Q: Which surface does this nanobody cover on its target, the Arabidopsis thaliana BTB/POZ domain-containing protein At4g08455?

Target: MRCISCREEYLPRNAGTCKECYVEAGETEEELKREIDDLKAKVAFLRLSSSLDHGTSSTSRSFTDVVLIASEDNAGSPPIPAHKSVLVSRSPVFKAMLENEMEESLSGTIKISDVSYDALRTFVYYLYTAEACLDEQMACDLLVMSEKYQVKHLKSYCERFLVTKLSPDNSLMTYAFAHQHNAKHVLDAALSQIVENMDKLTKREEYMELVEKDPRLIVEIYEAYLSKQVNTAAGGTSTSKTS

Starting binder: EVQLVESGGGLVQPGGSLRLSCAASRFHFSKYAMYWVRQAPGKGLEWVSEIIQDGSYTKYPDSVKGRFTISRDNAKNTLYLQMNSLRPEDTAVYYCAAGSYRPHSPTKQYFDLRGQGTLVTVSS

Predicted starting complex, target first:
């Protein structure tokens, strides 16, 4: 019997895996566990959550040098204190804004009127910790912000979340959203699901809305569908039957 | 860093006309259905016009239909609103906005972006 991993002959006790490969898999698992623990410790060391404002220590907020405001209405939401160094290290857009003596650098205030306070707070928290509590609404809001401020790590994080929430019911609108924001991972996943459920989706209200509002997306969906049908037909028929 | 900037507002007499412009930057303007919305003093936000991505379809509420015309120039990243036969009740701050698709609420209209607004005053 040959081991499926190393291809060496062995007695047929472990169907397809020899004892030496079984032990090596266990050793590899232990190495990965140690690496995960090491990475967790590094993350804990690097994490800046104690530097954030609300509900932590007032002394840990010393040396903040900029505030972000989610609304132009001063009676609205509280300012979010932050460190320019953190913003510029995470975002090329904040880097350009704050290092080139633009209005925001001089005033120490960054006003963002197209976002809710909760989304802005979660965005800033992510810049410090690489963590965010997401639902579909927050993932979309943060993905838009991540594109605006060029925070690629957050964009990927939001994309992974949206893929986990993908279903036939939301696939058309998820595709349209991802197309608007060049969210390729979400776009590809949504397109694949649309193509697999094409006959059901063409009867939905969202489909009719897209035909009217953005027919170019519909053309792209059909082009993907036709390409898959051609590849399936070509792969299924022929020349491999020479014997 | 402002991605939508409205202009063209001002004081106009009843029956007059204004043309609003909205300059877009730093996003993919042609991928968005665009909107004009307005807010009269002490009132909530009111939708006044919609134009789809390629400009081939427009929509208006009855309150402005026949008087307002939305248009867009994707080569210049600019949205327009031609307002004719203006009435005192058209007095408001006018905002341009970029429509968004959202998987969690497909029938609710979301805006990813909104400008700072331009004031239109119609008074005799």
């Amino acid at each position: 019997m040959r081991c499926i991993s190393c291809r060496e002959e062995y007695l047929p006790r472990n169907a397809g895996t020899c004892k030496e490969c079984y032990v090596e898999a266990g050793e590899t698992e232990e190495e990965l566990k140690r690496e995960i623990d090491d990475l967790k410790a590094k993350v804990a060391f690097l994490r800046l959550s104690s530097s954030l404002d609300h509900g932590t220590s007032s002394t840990s907020r010393s040396f903040t040098d900029v505030v972000l405001i989610a609304s132009e209405d001063n009676a609205g939401s509280p300012p979010i204190p932050a460190h320019k160094s953190v913003l510029v290290s995470r975002s090329p857009v904040f880097k350009a804004m704050l290092e080139n003596e633009m209005e925001e650098s001089l005033s120490g205030t960054i006003k963002i009127s197209d976002v809710s306070y909760d989304a802005l707070r979660t965005f800033v928290y992510y810049l410090y910790t690489a963590e965010a509590c997401l639902d579909e609404q927050m993932a979309c809001d943060l993905l838009v912000m991540s594109e605006k401020y060029q925070v690629k790590h957050l964009k990927s994080y939001c994309e992974r979340f949206l893929v986990t929430k993908l279903s036939p019911d939301n696939s058309l609108m998820t595709y349209a959203f991802a197309h608007q924001h060049n969210a390729k991972h979400v776009l590809d996943a949504a397109l694949s699901q649309i193509v697999e459920n094409m006959d059901k989706l063409t009867k939905r209200e969202e489909y009719m809305e897209l035909v009217e509002k953005d027919p170019r997306l519909i053309v792209e969906i059909y082009e993907a569908y036709l390409s898959k049908q051609v590849n399936t037909a070509a792969g299924g028929t022929s020349t491999s039957k020479t014997s | 860093e402002v991605q939508l900037v409205e202009s063209g507002g001002g004081l106009v007499q009843p029956g007059g006309s204004l043309r609003l412009s909205c300059a877009a930057s730093r996003f993919h303007f042609s991928k968005y259905a665009m909107y004009w919305v307005r807010q009269a003093p002490g009132k909530g936000l009111e939708w006044v016009s919609e134009i789809i991505q390629d400009g081939s379809y427009t929509k208006y509420p009855d309150s402005v239909k026949g008087r307002f015309t939305i248009s867009r120039d994707n080569a210049k990243n600019t949205l327009y609103l031609q307002m004719n036969s203006l009435r005192p009740e058209d007095t408001a701050v006018y905002y341009c906005a970029a429509g968004s698709y959202r998987p969690h609420s497909p029938t609710k209209q979301y805006f990813d972006l909104r400008g700072q607004g331009t004031l239109v005053t119609v008074s005799s």

A: It covers a mostly helical surface that mixes charged, polar and hydrophobic side chains. All structures and binding effects here are computed, not measured. Each round compares one mutation with the parent sequence, the best design so far.

Q: Binder Y110, in CDR3, only grazes target Q137. Does Y110S favour or disfavour binding?

A: It is predicted to do neither, so Y110 stays. Serine finds no lasting contact, and the ring probably contributes little.

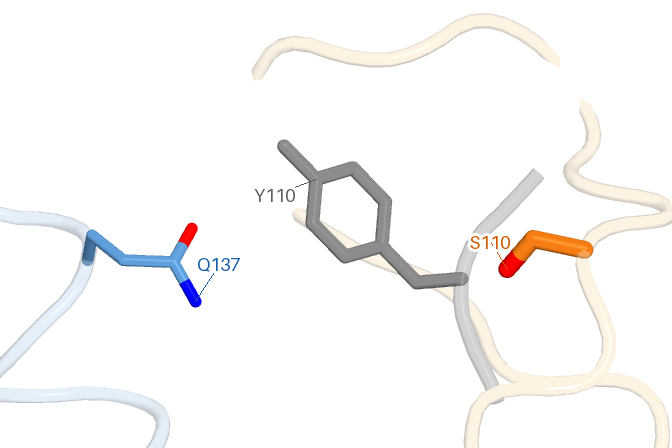
Y110S beside target Q137, with the old side chain gray, the new one orange and target residues blue. Dashes in these pictures mark polar contacts in a single prediction; the text goes by what most predictions agree on, which may be fewer bonds.

Q: Binder H104, also in CDR3, rests against target E136 and Q137. Does H104Y make a better binder?

A: No, it is predicted to be far poorer, and is dropped. No reliable pose emerges, so contacts cannot explain why.

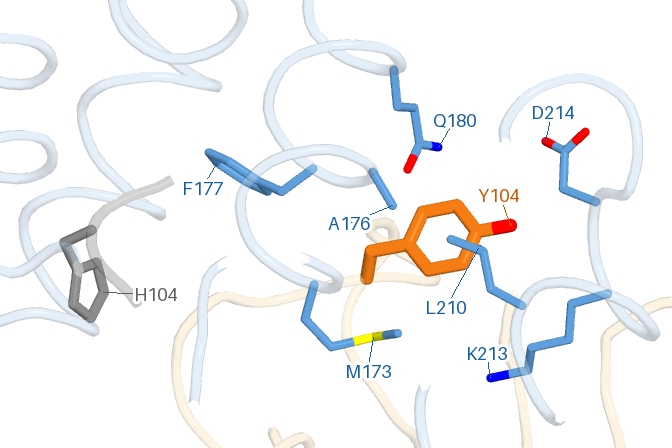
H104Y, with the old binder laid onto the new pose, near target M173, F177, Q180 and K213.

Q: Rate H104M, replacing that same histidine: helps, hurts or neutral?

A: Neutral in the prediction, so histidine stays. Methionine keeps target E136 and Q137 and adds C140, apparently too little extra packing to matter.

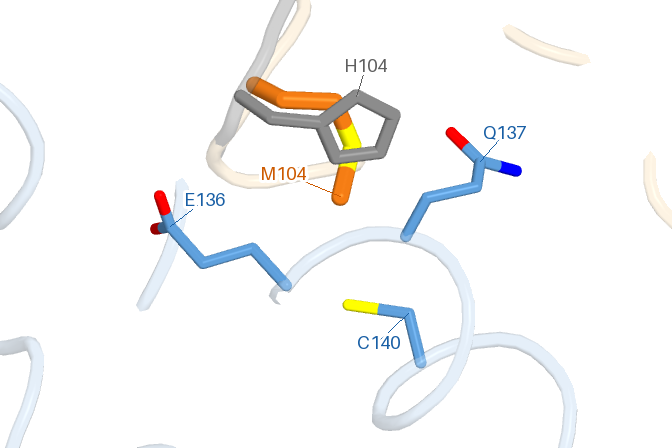
H104M with target E136, Q137 and C140.

Q: Could H104F, at that spot by target E136 and Q137, cost the binder some grip?

A: No, the predicted grip tightens, and F104 enters the parent sequence. Its ring lies against target E136, C140, L162, K165 and N170. A nonpolar ring probably suits the cysteine, leucine and lysine's carbon chain, in a space that may not accommodate tyrosine's extra hydroxyl.

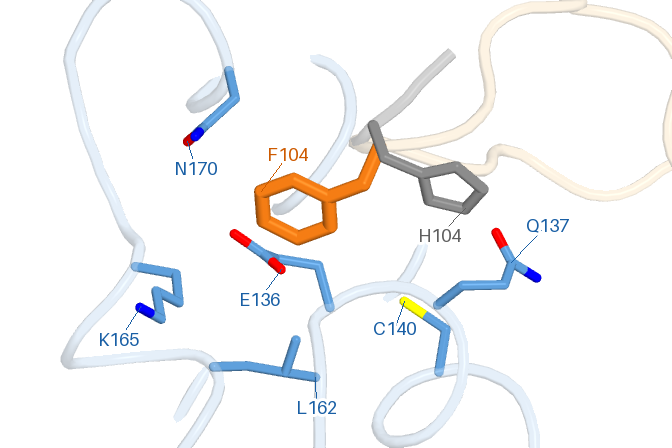
H104F with target E136, Q137, C140, L162, K165 and N170.

Q: In CDR2, binder Q53 touches and hydrogen-bonds to target D214. Does Q53E favour binding?

A: It strongly disfavours predicted binding, so Q53 stays. The pose is uncertain, but a likely cause is replacing a hydrogen-bond donor with a negative charge beside an aspartate.

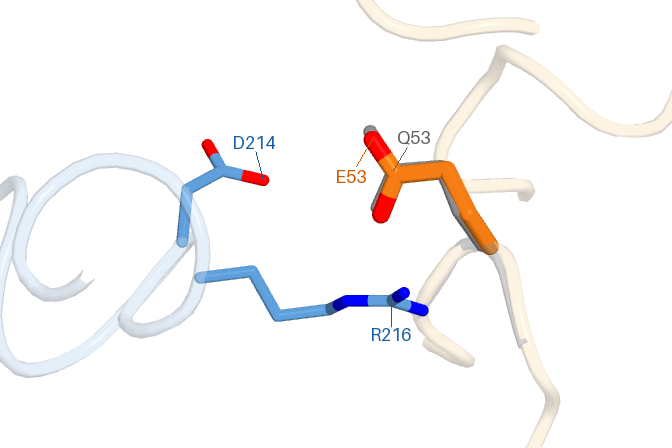
Q53E, with the old binder laid onto the new pose, near target D214 and R216.

Q: Binder L113, in CDR3, just brushes target D114. Is the L113W version better than the parent sequence?

A: No, they are predicted to be on par, and leucine stays. Tryptophan leans on target K148 while binder Q3 loses that contact, perhaps an even trade.

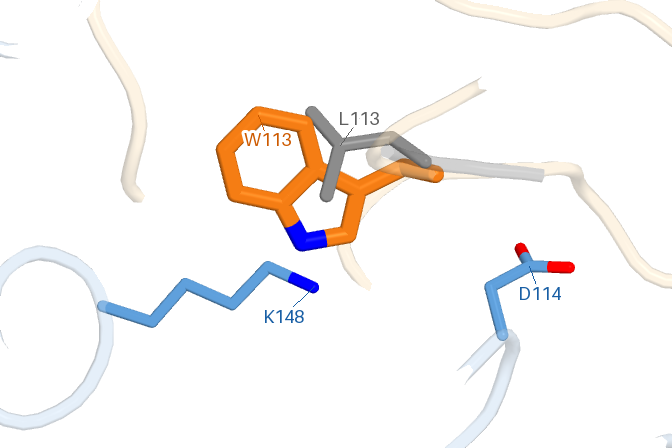
L113W with target D114 and K148.

Q: How does L113K rate, replacing the same leucine near target D114?

A: It is predicted to help, and K113 is carried forward. Lysine only skims target D114 and V144, while binder F104 gains a backbone hydrogen bond to target Q137. Attraction to the aspartate may contribute, but no salt bridge appears, so the cause is unclear.

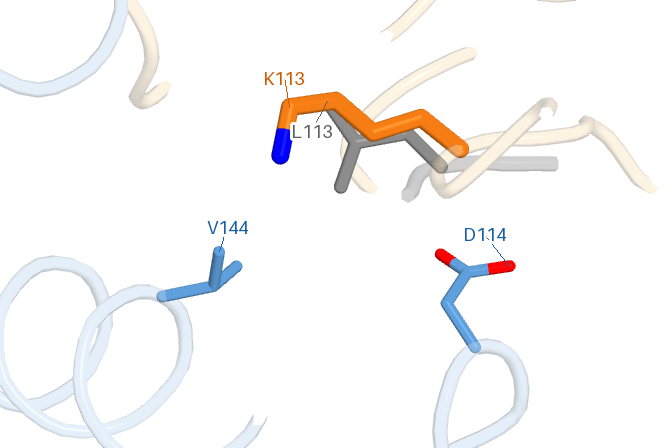
L113K with target D114 and V144.

Q: Could Q53N loosen the grip by shortening the amide that bonds to target D214?

A: No, the modelled grip stays about as before, and Q53 remains. Asparagine loses the packing but keeps the hydrogen bond, suggesting that a neutral donor matters more than length.

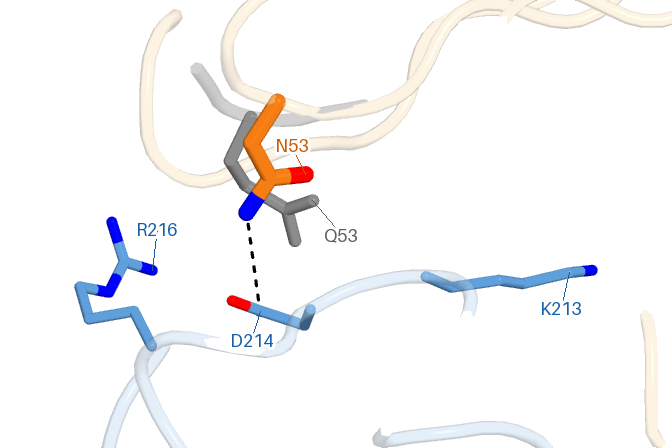
Q53N with target K213, D214 and R216.

Q: Binder I52, in CDR2, sits against target K213. What does I52E do for binding?

A: Little either way in the prediction, so it is set aside. Glutamate still touches target K213, but binder E50 loses its salt bridge to that lysine, possibly cancelling any benefit from the charge.

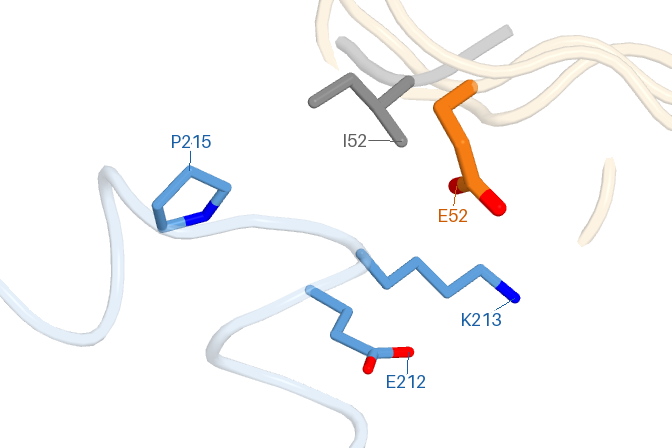
I52E with target E212, K213 and P215.

Q: Does I52A, trimming that side chain beside target K213, give a better binder?

A: No, the two are computed to be about level, and isoleucine stays. Alanine still reaches the lysine, so the bulk seems dispensable.

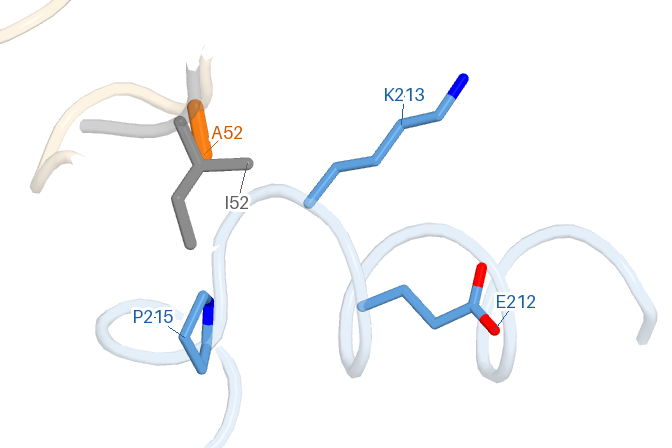
I52A with target E212, K213 and P215.

Q: Does I52S, at the same contact with target K213, help or hurt?

A: It helps predicted binding, and S52 joins the parent sequence. Serine keeps the contact, while binder S100 gains a hydrogen bond to target Q180 and binder Y57 loses one to target E212. A small polar group may suit these charged surroundings, though the contacts do not settle it.

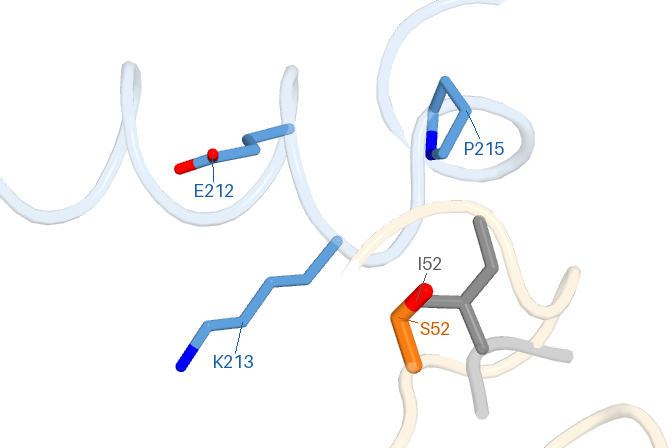
I52S with target E212, K213 and P215.

Q: Binder F104 nestles among target E136, C140, L162, K165 and N170. Could F104R cost some grip?

A: Yes, the predicted grip loosens greatly, so F104 stays. Arginine forms a salt bridge with target E136 and still meets N170, but gives up C140, L162 and K165. The charge pair apparently cannot replace that nonpolar packing.

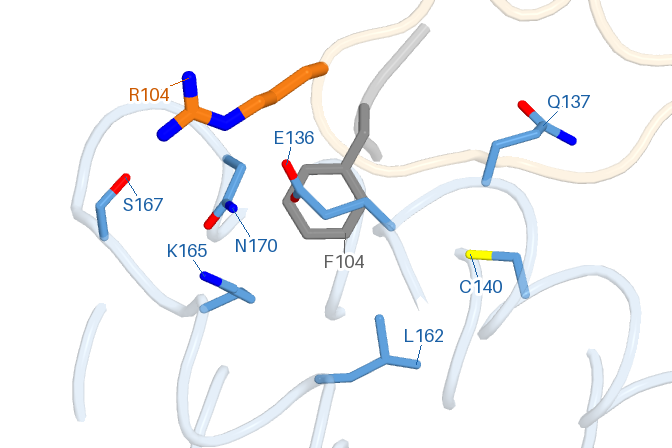
F104R with target E136, C140, L162, K165 and N170.

Q: Binder S100, in CDR3, hydrogen-bonds to target Q180. Is S100N favourable or unfavourable?

A: Strongly unfavourable in the prediction, so serine is kept. Asparagine bonds to and presses on target H181 instead, the pose shifts, and binder K31 loses hydrogen bonds to target H179 and Q180. The larger side chain probably disrupts a closely fitted network.

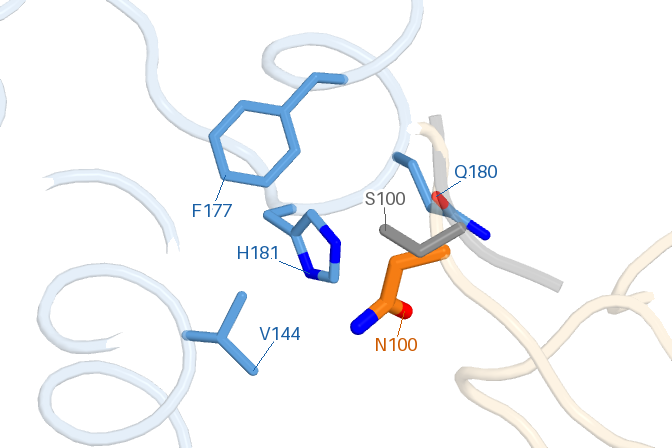
S100N with target V144, F177, Q180 and H181.

Q: Binder S52 lies against target K213. Is the S52D version the better binder?

A: No, it is predicted to be poorer, and S52 stays. Aspartate hardly reaches the lysine, and binder K31 and S100 lose hydrogen bonds to target Q180. As with glutamate, a second acid near binder E50 seems to bring no advantage.

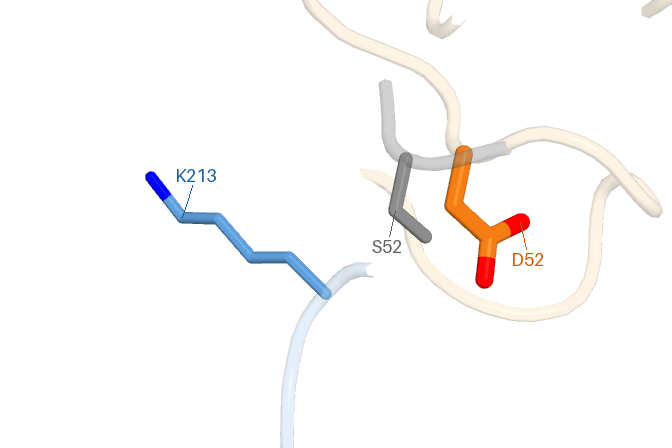
S52D with target K213.

Q: Which design ranks best overall?

A: The one carrying I52S, H104F and L113K. It is predicted to bind far better than the start, with moderate confidence in the modelled interface.

Its sequence: EVQLVESGGGLVQPGGSLRLSCAASRFHFSKYAMYWVRQAPGKGLEWVSEISQDGSYTKYPDSVKGRFTISRDNAKNTLYLQMNSLRPEDTAVYYCAAGSYRPFSPTKQYFDKRGQGTLVTVSS

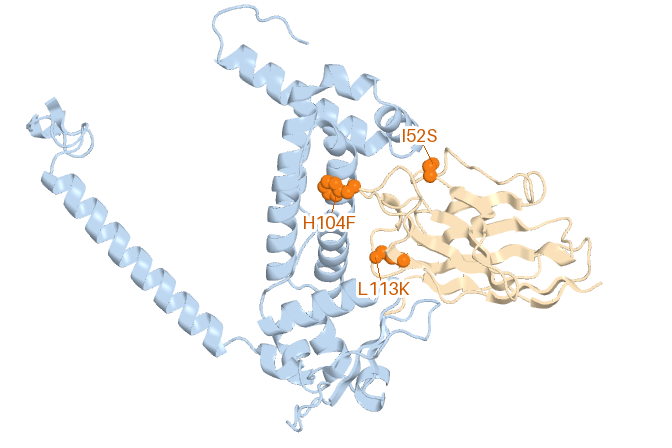
The whole complex, target pale blue and binder pale orange, with the side chains from I52S, H104F and L113K as orange spheres.

Q: What does this target want from a binder?

A: The predictions favour a hydrophobic CDR3 core, with binder Y101 and P103 against target M173 and F177, and phenylalanine at 104 against target C140 and L162. Around it, binder K31, G99, S100 and Y101 hydrogen-bond to target Q180, while binder R102 and E50 form salt bridges with target D141 and K213, respectively. Of these binder positions, only 100 and 104 are varied here, so the rest are judged by modelled contacts alone.

On the binder, the predictions also favour small, neutral serines at 52 and 100, a neutral amide at 53 and lysine at 113, while 110 tolerates losing its ring. They argue against tyrosine or arginine at 104, glutamate at 53, asparagine at 100 and aspartate at 52. An opposite charge nearby is not enough to make a charged side chain pay off.